Designing a minibinder for Mini-ribonuclease 3

The target is Mini-ribonuclease 3: MNLSLFDTKLSKREAAFLNPLVLAYIGDAVYEVVIRAYMIKNNMDMNAHKLHLKSIEYVKAKAQSEFVKKLLDELNEEEMSIFKRARNTKSYTIPKNADLIDYKMATGFEALVGYLYITGEEDRLKELLDKIEK

The starting binder is: RDIFYLELYLSPHRFARRFARDHPEPLAREARRIFGDFARAFLRAVRRGPDAAIGVYREFQRRMEELQ

Predicted complex (target, then binder):
């Protein structure tokens, strides 16, 4: 259950001071690992191409946006603060208007994932991500 | 200062990666190429200063806008 391969944990204070895009940067990778592992476990005879296509349905911005909206009432104050700061972070390049809300929500979600990962809150991360409909 | 360059790099990185997840492979592949070109030029431009880095960033924006 430990996703960390190395001693890379930060204190919650240290992690809270990271740039939200840095949190989303690591959270993007962590979430992809979780989703790919779920897809492999549930589809053990699929080739890599088909597994990739199935994983996209969970990692694309719209899917992440819809998922994190279901989590909002379960987030504590600290987690909500991390999510909101990343969702609201200034972006110098943004998608066209139709995609903007999902882009921001997905950014907040991935920053939350990154925060929980880098602070060693892996049981909490599992608790939240187990709610994904597989 | 360091925050400025960090954001100027991570914003394109995140945008291109999002675009590649959200679109079919011909477009996704092009987005990855555009980011690769950006990343290489950006690393060189940072040594020349903020105006050069901004110029490289604006070229990334232009290419991604055309792709969208």
């Amino acid at each position: 259950m430990n996703l960390s391969l190395f001693d890379t944990k930060l204190s919650k204070r240290e992690a809270a001071f990271l740039n939200p895009l840095v949190l989303a940067y690591i959270g993007d990778a962590v979430y992809e690992v979780v989703i790919r592992a779920y897809m492999i476990k549930n589809n053990m005879d699929m080739n890599a191409h088909k597994l990739h296509l199935k994983s996209i349905e969970y990692v694309k911005a719209k899917a992440q946006s819809e998922f994190v909206k279901k989590l909002l009432d379960e987030l504590n104050e600290e987690e909500m603060s991390i999510f909101k700061r990343a969702r609201n972070t200034k972006s110098y390049t943004i998608p066209k208007n139709a995609d903007l809300i999902d882009y921001k929500m997905a950014t907040g979600f991935e920053a939350l994932v990154g925060y929980l990962y880098i602070t060693g809150e892996e049981d909490r991360l599992k608790e939240l991500l187990d709610k994904i409909e597989k | 200062r360091d925050i400025f360059y960090l954001e100027l790099y991570l914003s394109p990185h995140r945008f291109a990666r999002r675009f590649a997840r959200d679109h079919p492979e011909p477009l996704a592949r092009e987005a990855r190429r555009i980011f690769g070109d950006f990343a290489r030029a950006f690393l060189r431009a940072v040594r020349r200063g903020p105006d050069a880095a901004i110029g490289v960033y604006r070229e990334f924006q232009r290419r991604m806008e055309e792709l969208q």

All structures and binding outcomes described here are computed predictions rather than measurements.

1. The first mutant carries R14M in helix 1. The binder's Arg14 forms a salt bridge with target Glu110, hydrogen-bonds to Thr107 and the Ala106 backbone, and rests against Thr107. Against the starting design, our initial reference, the R14M mutant ties on predicted affinity and is set aside. Met14 lies against target Asp28, while binder Arg18 shifts from target Val59, Ala61 and Gln64 toward Ala106 and Thr107. This neighboring arginine may partly cover for the missing one.

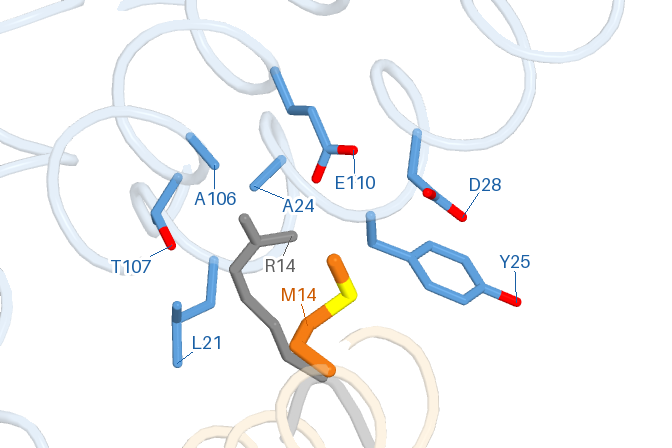
R14M, with the old side chain gray, the new one orange, and target residues including Asp28, Thr107 and Glu110 blue. Throughout, dashed lines are the polar contacts of just the one model drawn; a bond that most other predictions lack is treated as absent in the text.

2. This mutant combines I3Q and F15H in helix 1. Binder Ile3 grazes target Asn19, and binder Phe15 sits against target Thr93, Ile94, Pro95 and Tyr103. Modeling suggests that, with these substitutions, the binder gains affinity, and it becomes the reference. Gln3 hydrogen-bonds to Asn19. His15 keeps the loop contacts and adds a hydrogen bond to Thr93 and a backbone hydrogen bond with Tyr103. Elsewhere, binder Leu8 and Ser11 settle against target Tyr92, though some hydrogen bonds disappear. A better overall fit to the target's loops may be responsible, but neither substitution can be credited alone.

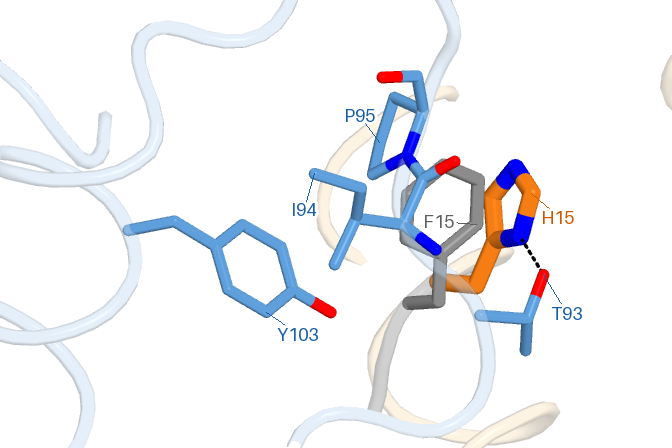
F15H beside target Thr93, Ile94, Pro95 and Tyr103.

3. R14P replaces the binder arginine that engages target Thr107 and Glu110. Predicted binding falls sharply, and the reference stands. The mutant has no reliable bound model. Proline lacks the amide hydrogen needed for helical hydrogen bonding, so it probably distorts helix 1, which supplies most of the interface.

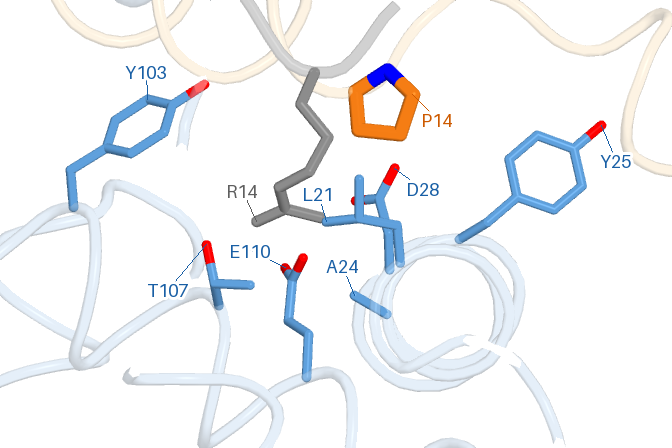
R14P laid onto the reference pose, near target Tyr103, Thr107 and Glu110.

4. R14Y and R18V replace two binder arginines that both pair with target Glu110. Arg18 also leans on target Ala61 and Tyr103 and hydrogen-bonds to Gln64 and the Val59 backbone. Against the reference, this mutant loses heavily on predicted affinity and is dropped. Its placement on the target is uncertain. Lost charge pairing and poorly fitting side chains are both plausible causes, and this comparison cannot separate the substitutions.

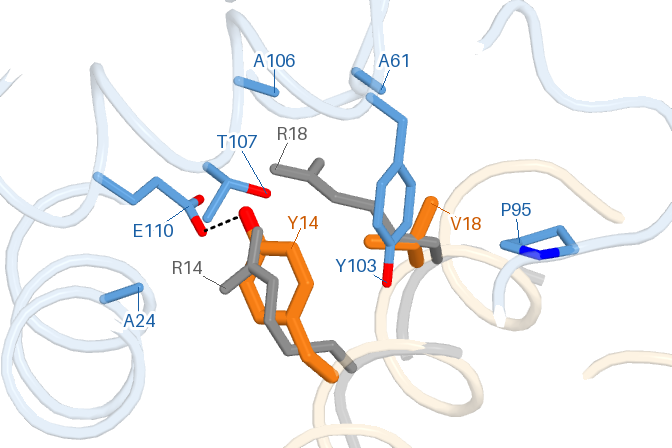
R14Y and R18V with target Ala61, Tyr103, Thr107 and Glu110.

5. Q3N shortens the binder side chain that hydrogen-bonds to target Asn19. Modeling suggests that the binder retains its affinity, and the reference keeps Gln3. Asn3 offers the same amide group on a shorter arm and only brushes Asn19, so that hydrogen bond appears to contribute little by itself.

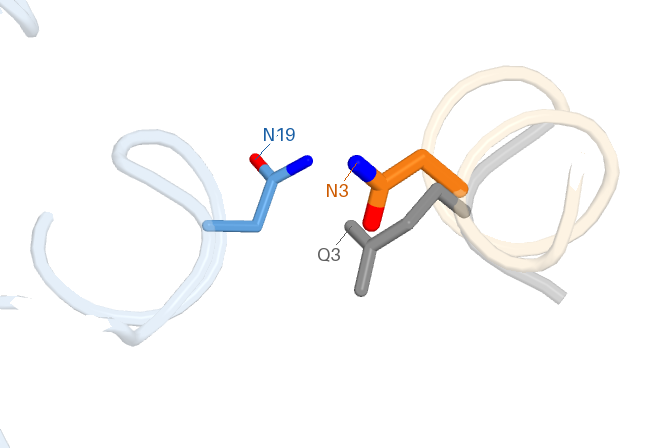
Q3N next to target Asn19.

6. Here Q3N is paired with R14Y, altering the binder residues that bond to target Asn19 and to Thr107 and Glu110, respectively. Predicted binding drops steeply, and neither substitution is kept. No dependable bound arrangement emerges. Since Q3N alone is neutral, suspicion falls on the tyrosine, whose rigid ring may not fit where a flexible arginine or methionine does.

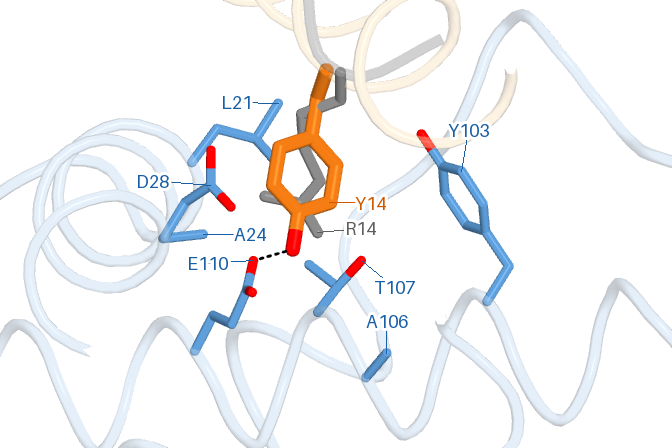
R14Y among target Ala24, Asp28, Thr107 and Glu110.

7. R18H changes the helix 1 arginine that spans target Val59, Ala61, Gln64, Tyr103 and Glu110. Against the reference, the R18H mutant wins on predicted affinity and takes its place. His18 still rests on Ala61 and Tyr103, exchanges the Glu110 salt bridge for a hydrogen bond, and gives up Val59 and Gln64. Binder Arg21 gains contact with target Lys60. With binder Arg14 and Arg21 already pairing with Glu110, a compact polar ring may fill this site with less crowding of positive charge.

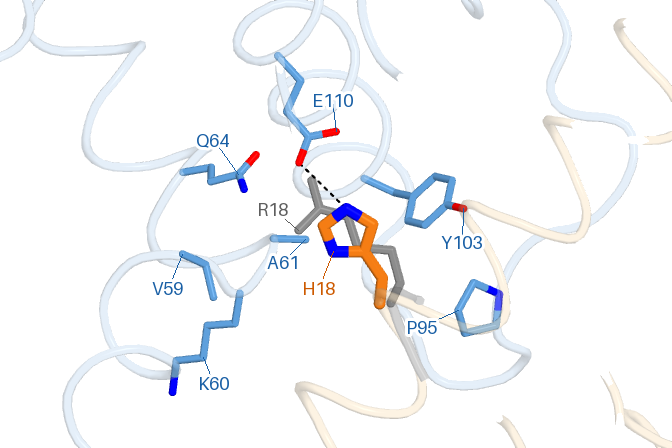
R18H with target Ala61, Gln64, Tyr103 and Glu110.

8. The next mutant joins Q3L to E65D in helix 3. Binder Gln3 hydrogen-bonds to target Asn19, and binder Glu65 forms a salt bridge with target Lys96. Modeling suggests that the binder loses affinity, so the reference is unchanged. Leu3 touches Asn19 without a hydrogen bond, and the shorter Asp65 has no lasting target contact. Placing a nonpolar group against the Asn19 amide may be costly, as may losing both polar links together, but the individual effects are unresolved.

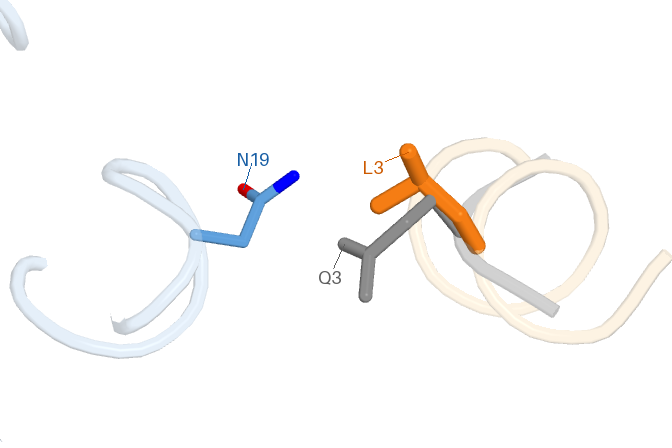
Q3L next to target Asn19.

9. F60L replaces a helix 3 phenylalanine that just reaches target Thr93. Predicted binding stays put, and the reference keeps Phe60. Leu60 makes no persistent contact with the target, and binder Phe19 loses its contact with target Pro95. Both contacts seem marginal.

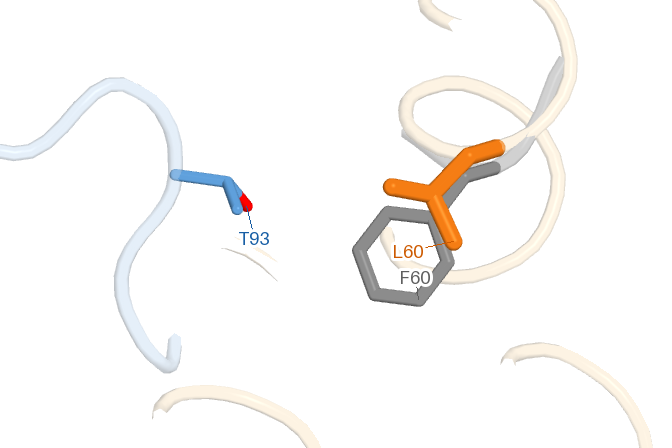
F60L near target Thr93.

10. H13Y and E66R alter binder His13, which lies against target Tyr25 from helix 1, and binder Glu66, a helix 3 residue with no regular target partner. Against the reference, the mutant ties on predicted affinity and is not carried forward. Tyr13 keeps the Tyr25 contact and adds a hydrogen bond to target Asp28, while Arg66 remains unengaged. The added bond may merely repay the cost of removing water from its polar partners.

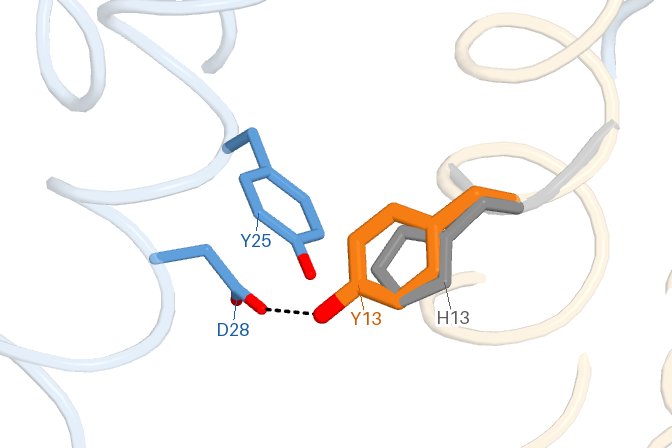
H13Y beside target Tyr25 and Asp28.

11. E7T and E25L remove two acidic side chains from the binder. Glu7, in helix 1, hydrogen-bonds to target Asn19 and Tyr92 and lies against Leu21 and Tyr92; binder Glu25, in helix 2, skims target His52. Modeling suggests that affinity is retained, and the reference stays. Thr7 preserves those contacts except the Tyr92 hydrogen bond, Leu25 settles onto His52, and binder Ser11 loses its packing with Tyr92. Position 7 apparently needs no negative charge, although small gains and losses could be canceling.

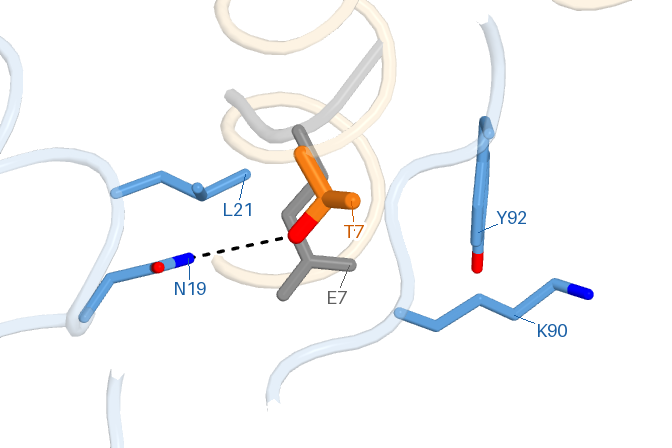
E7T with target Asn19, Leu21, Lys90 and Tyr92.

12. H15A and Q68A trim two binder side chains to methyl groups. His15 meets target Thr93, Ile94, Pro95 and Tyr103, while the binder's terminal Gln68 touches target Pro95 and Lys96 and hydrogen-bonds to the Lys96 backbone. Predicted binding holds level, and neither substitution is adopted. Ala15 still contacts Thr93 and Pro95 and keeps the backbone bond with Tyr103, and Ala68 still touches Lys96. Binder Tyr57 gains a hydrogen bond to Thr93, perhaps compensating for the one lost with His15.

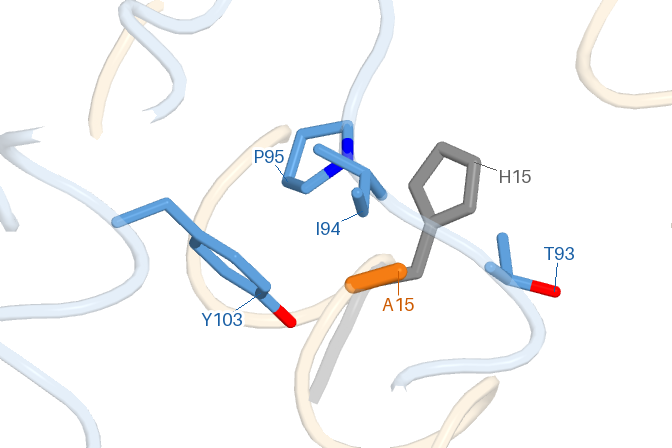
H15A beside target Thr93, Ile94, Pro95 and Tyr103.

13. This mutant carries H18N and F60H. Binder His18 rests on target Ala61 and Tyr103 and hydrogen-bonds to Glu110, whereas binder Phe60 only grazes target Thr93. Against the reference, the mutant loses greatly on predicted affinity and is discarded. Asn18 retains only Tyr103, and His60 has no stable target contact. Binder Pro12, His15 and Phe19 also lose contacts. Asparagine may be too small to bridge its site, but a polar histidine at position 60 could also unsettle the binder in a way that leucine does not.

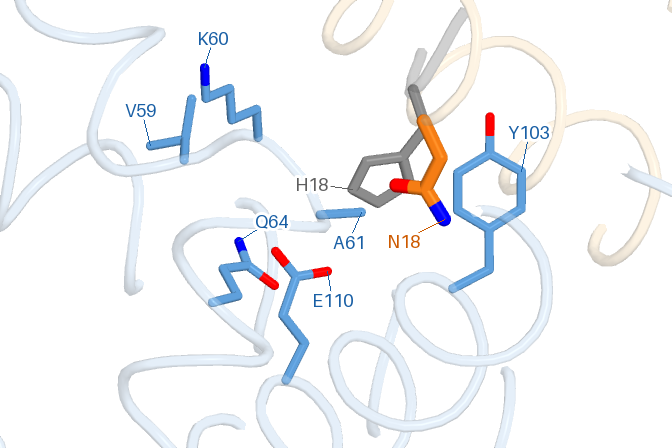
H18N with target Ala61, Tyr103 and Glu110.

14. R14Y now appears alone, replacing the binder arginine that holds target Thr107 and Glu110. Modeling suggests that the binder loses much of its affinity, so Arg14 remains. No trustworthy complex is available for reading contacts, but tyrosine is sufficient for a large predicted loss. Because uncharged methionine is tolerated in the starting design, shape is a likelier cause than charge alone.

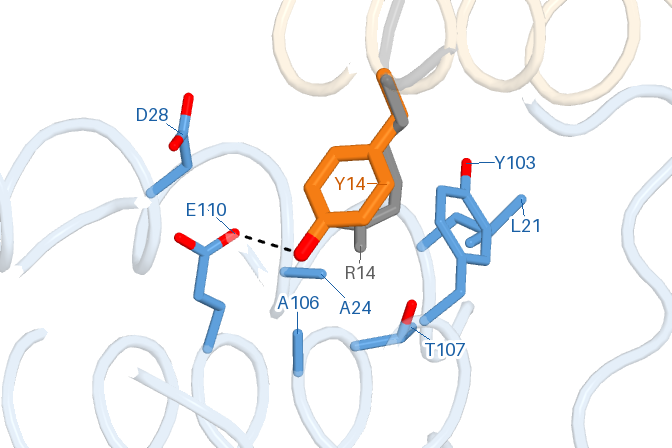
R14Y near target Leu21, Ala24, Thr107 and Glu110.

15. Y57F and E65D both lie in helix 3. Binder Tyr57 sits against target Tyr92 and Thr93 and hydrogen-bonds to the Tyr92 backbone, while binder Glu65 pairs with target Lys96. Predicted binding goes up, and this mutant becomes the reference. Phe57 keeps the ring contacts, Asp65 scarcely reaches Lys96, and binder Gln61 gains packing against Thr93. Removing the hydroxyl may let the target loop sit more comfortably, though neither substitution is tested alone.

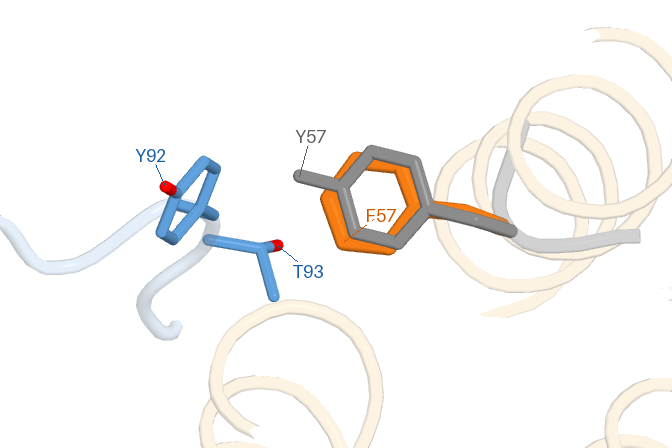
Y57F beside target Tyr92 and Thr93.

16. F19M in helix 1 and D65P in helix 3 change binder residues that lightly touch target Pro95 and Lys96, respectively. Against the reference, the mutant loses on predicted affinity and is not kept. Met19 lies against Pro95, but Pro65 has no sustained target contact. Binder His18 loses its hydrogen bond to target Glu110, and binder Arg17 and Gln61 lose packing with target Asp28 and Thr93. Proline may disturb helix 3 and shift the interface, although methionine could also contribute.

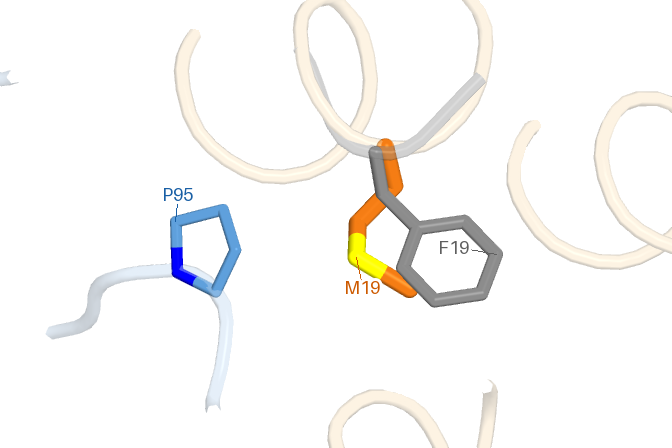
F19M next to target Pro95.

The best design of the series is mutant 15, which carries I3Q, F15H, R18H, Y57F and E65D. It is predicted to bind far more strongly than the starting design, and its interface is modeled with confidence.

Its sequence is: RDQFYLELYLSPHRHARHFARDHPEPLAREARRIFGDFARAFLRAVRRGPDAAIGVFREFQRRMDELQ

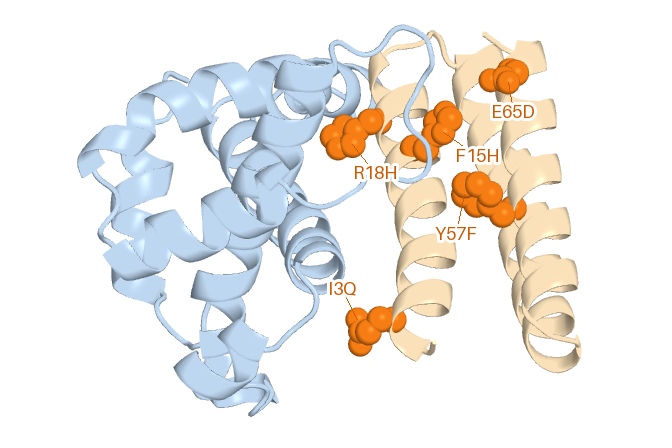
The whole final complex, with the target pale blue, the binder pale orange, and side chains that differ from the start as orange spheres.

The predictions favor a binder whose first helix brings positive charge to the target's acidic patch. Binder Arg14 pairs with target Glu110, binder Arg17 with target Asp28 and Glu32, and binder Arg21 with all three. Nearby, binder Leu6 and Leu10 cover the nonpolar surface of target Leu21, Val22 and Tyr25. Of these binder positions only 14 is varied, so the case for the others rests on modeled contacts. At position 18, histidine is preferred to arginine, probably because it combines compact packing with a bond to Glu110.

The target loop from Tyr92 to Lys96 forms the other main surface, met by binder positions including 7, 11, 15, 57 and 61. The favored combination has histidine at 15 and a nonpolar aromatic ring at 57, with an amide at 3 facing target Asn19, although each enters alongside another substitution. Binder positions 7, 13, 15, 25, 66 and 68 show some latitude, and an extra hydrogen bond does not reliably improve predicted affinity.

The clearest things to avoid are tyrosine and proline at position 14. The predictions also disfavor H18N with F60H strongly, and Q3L with E65D and F19M with D65P to a lesser degree. They favor keeping the helices unbroken and placing a long, flexible side chain at 14.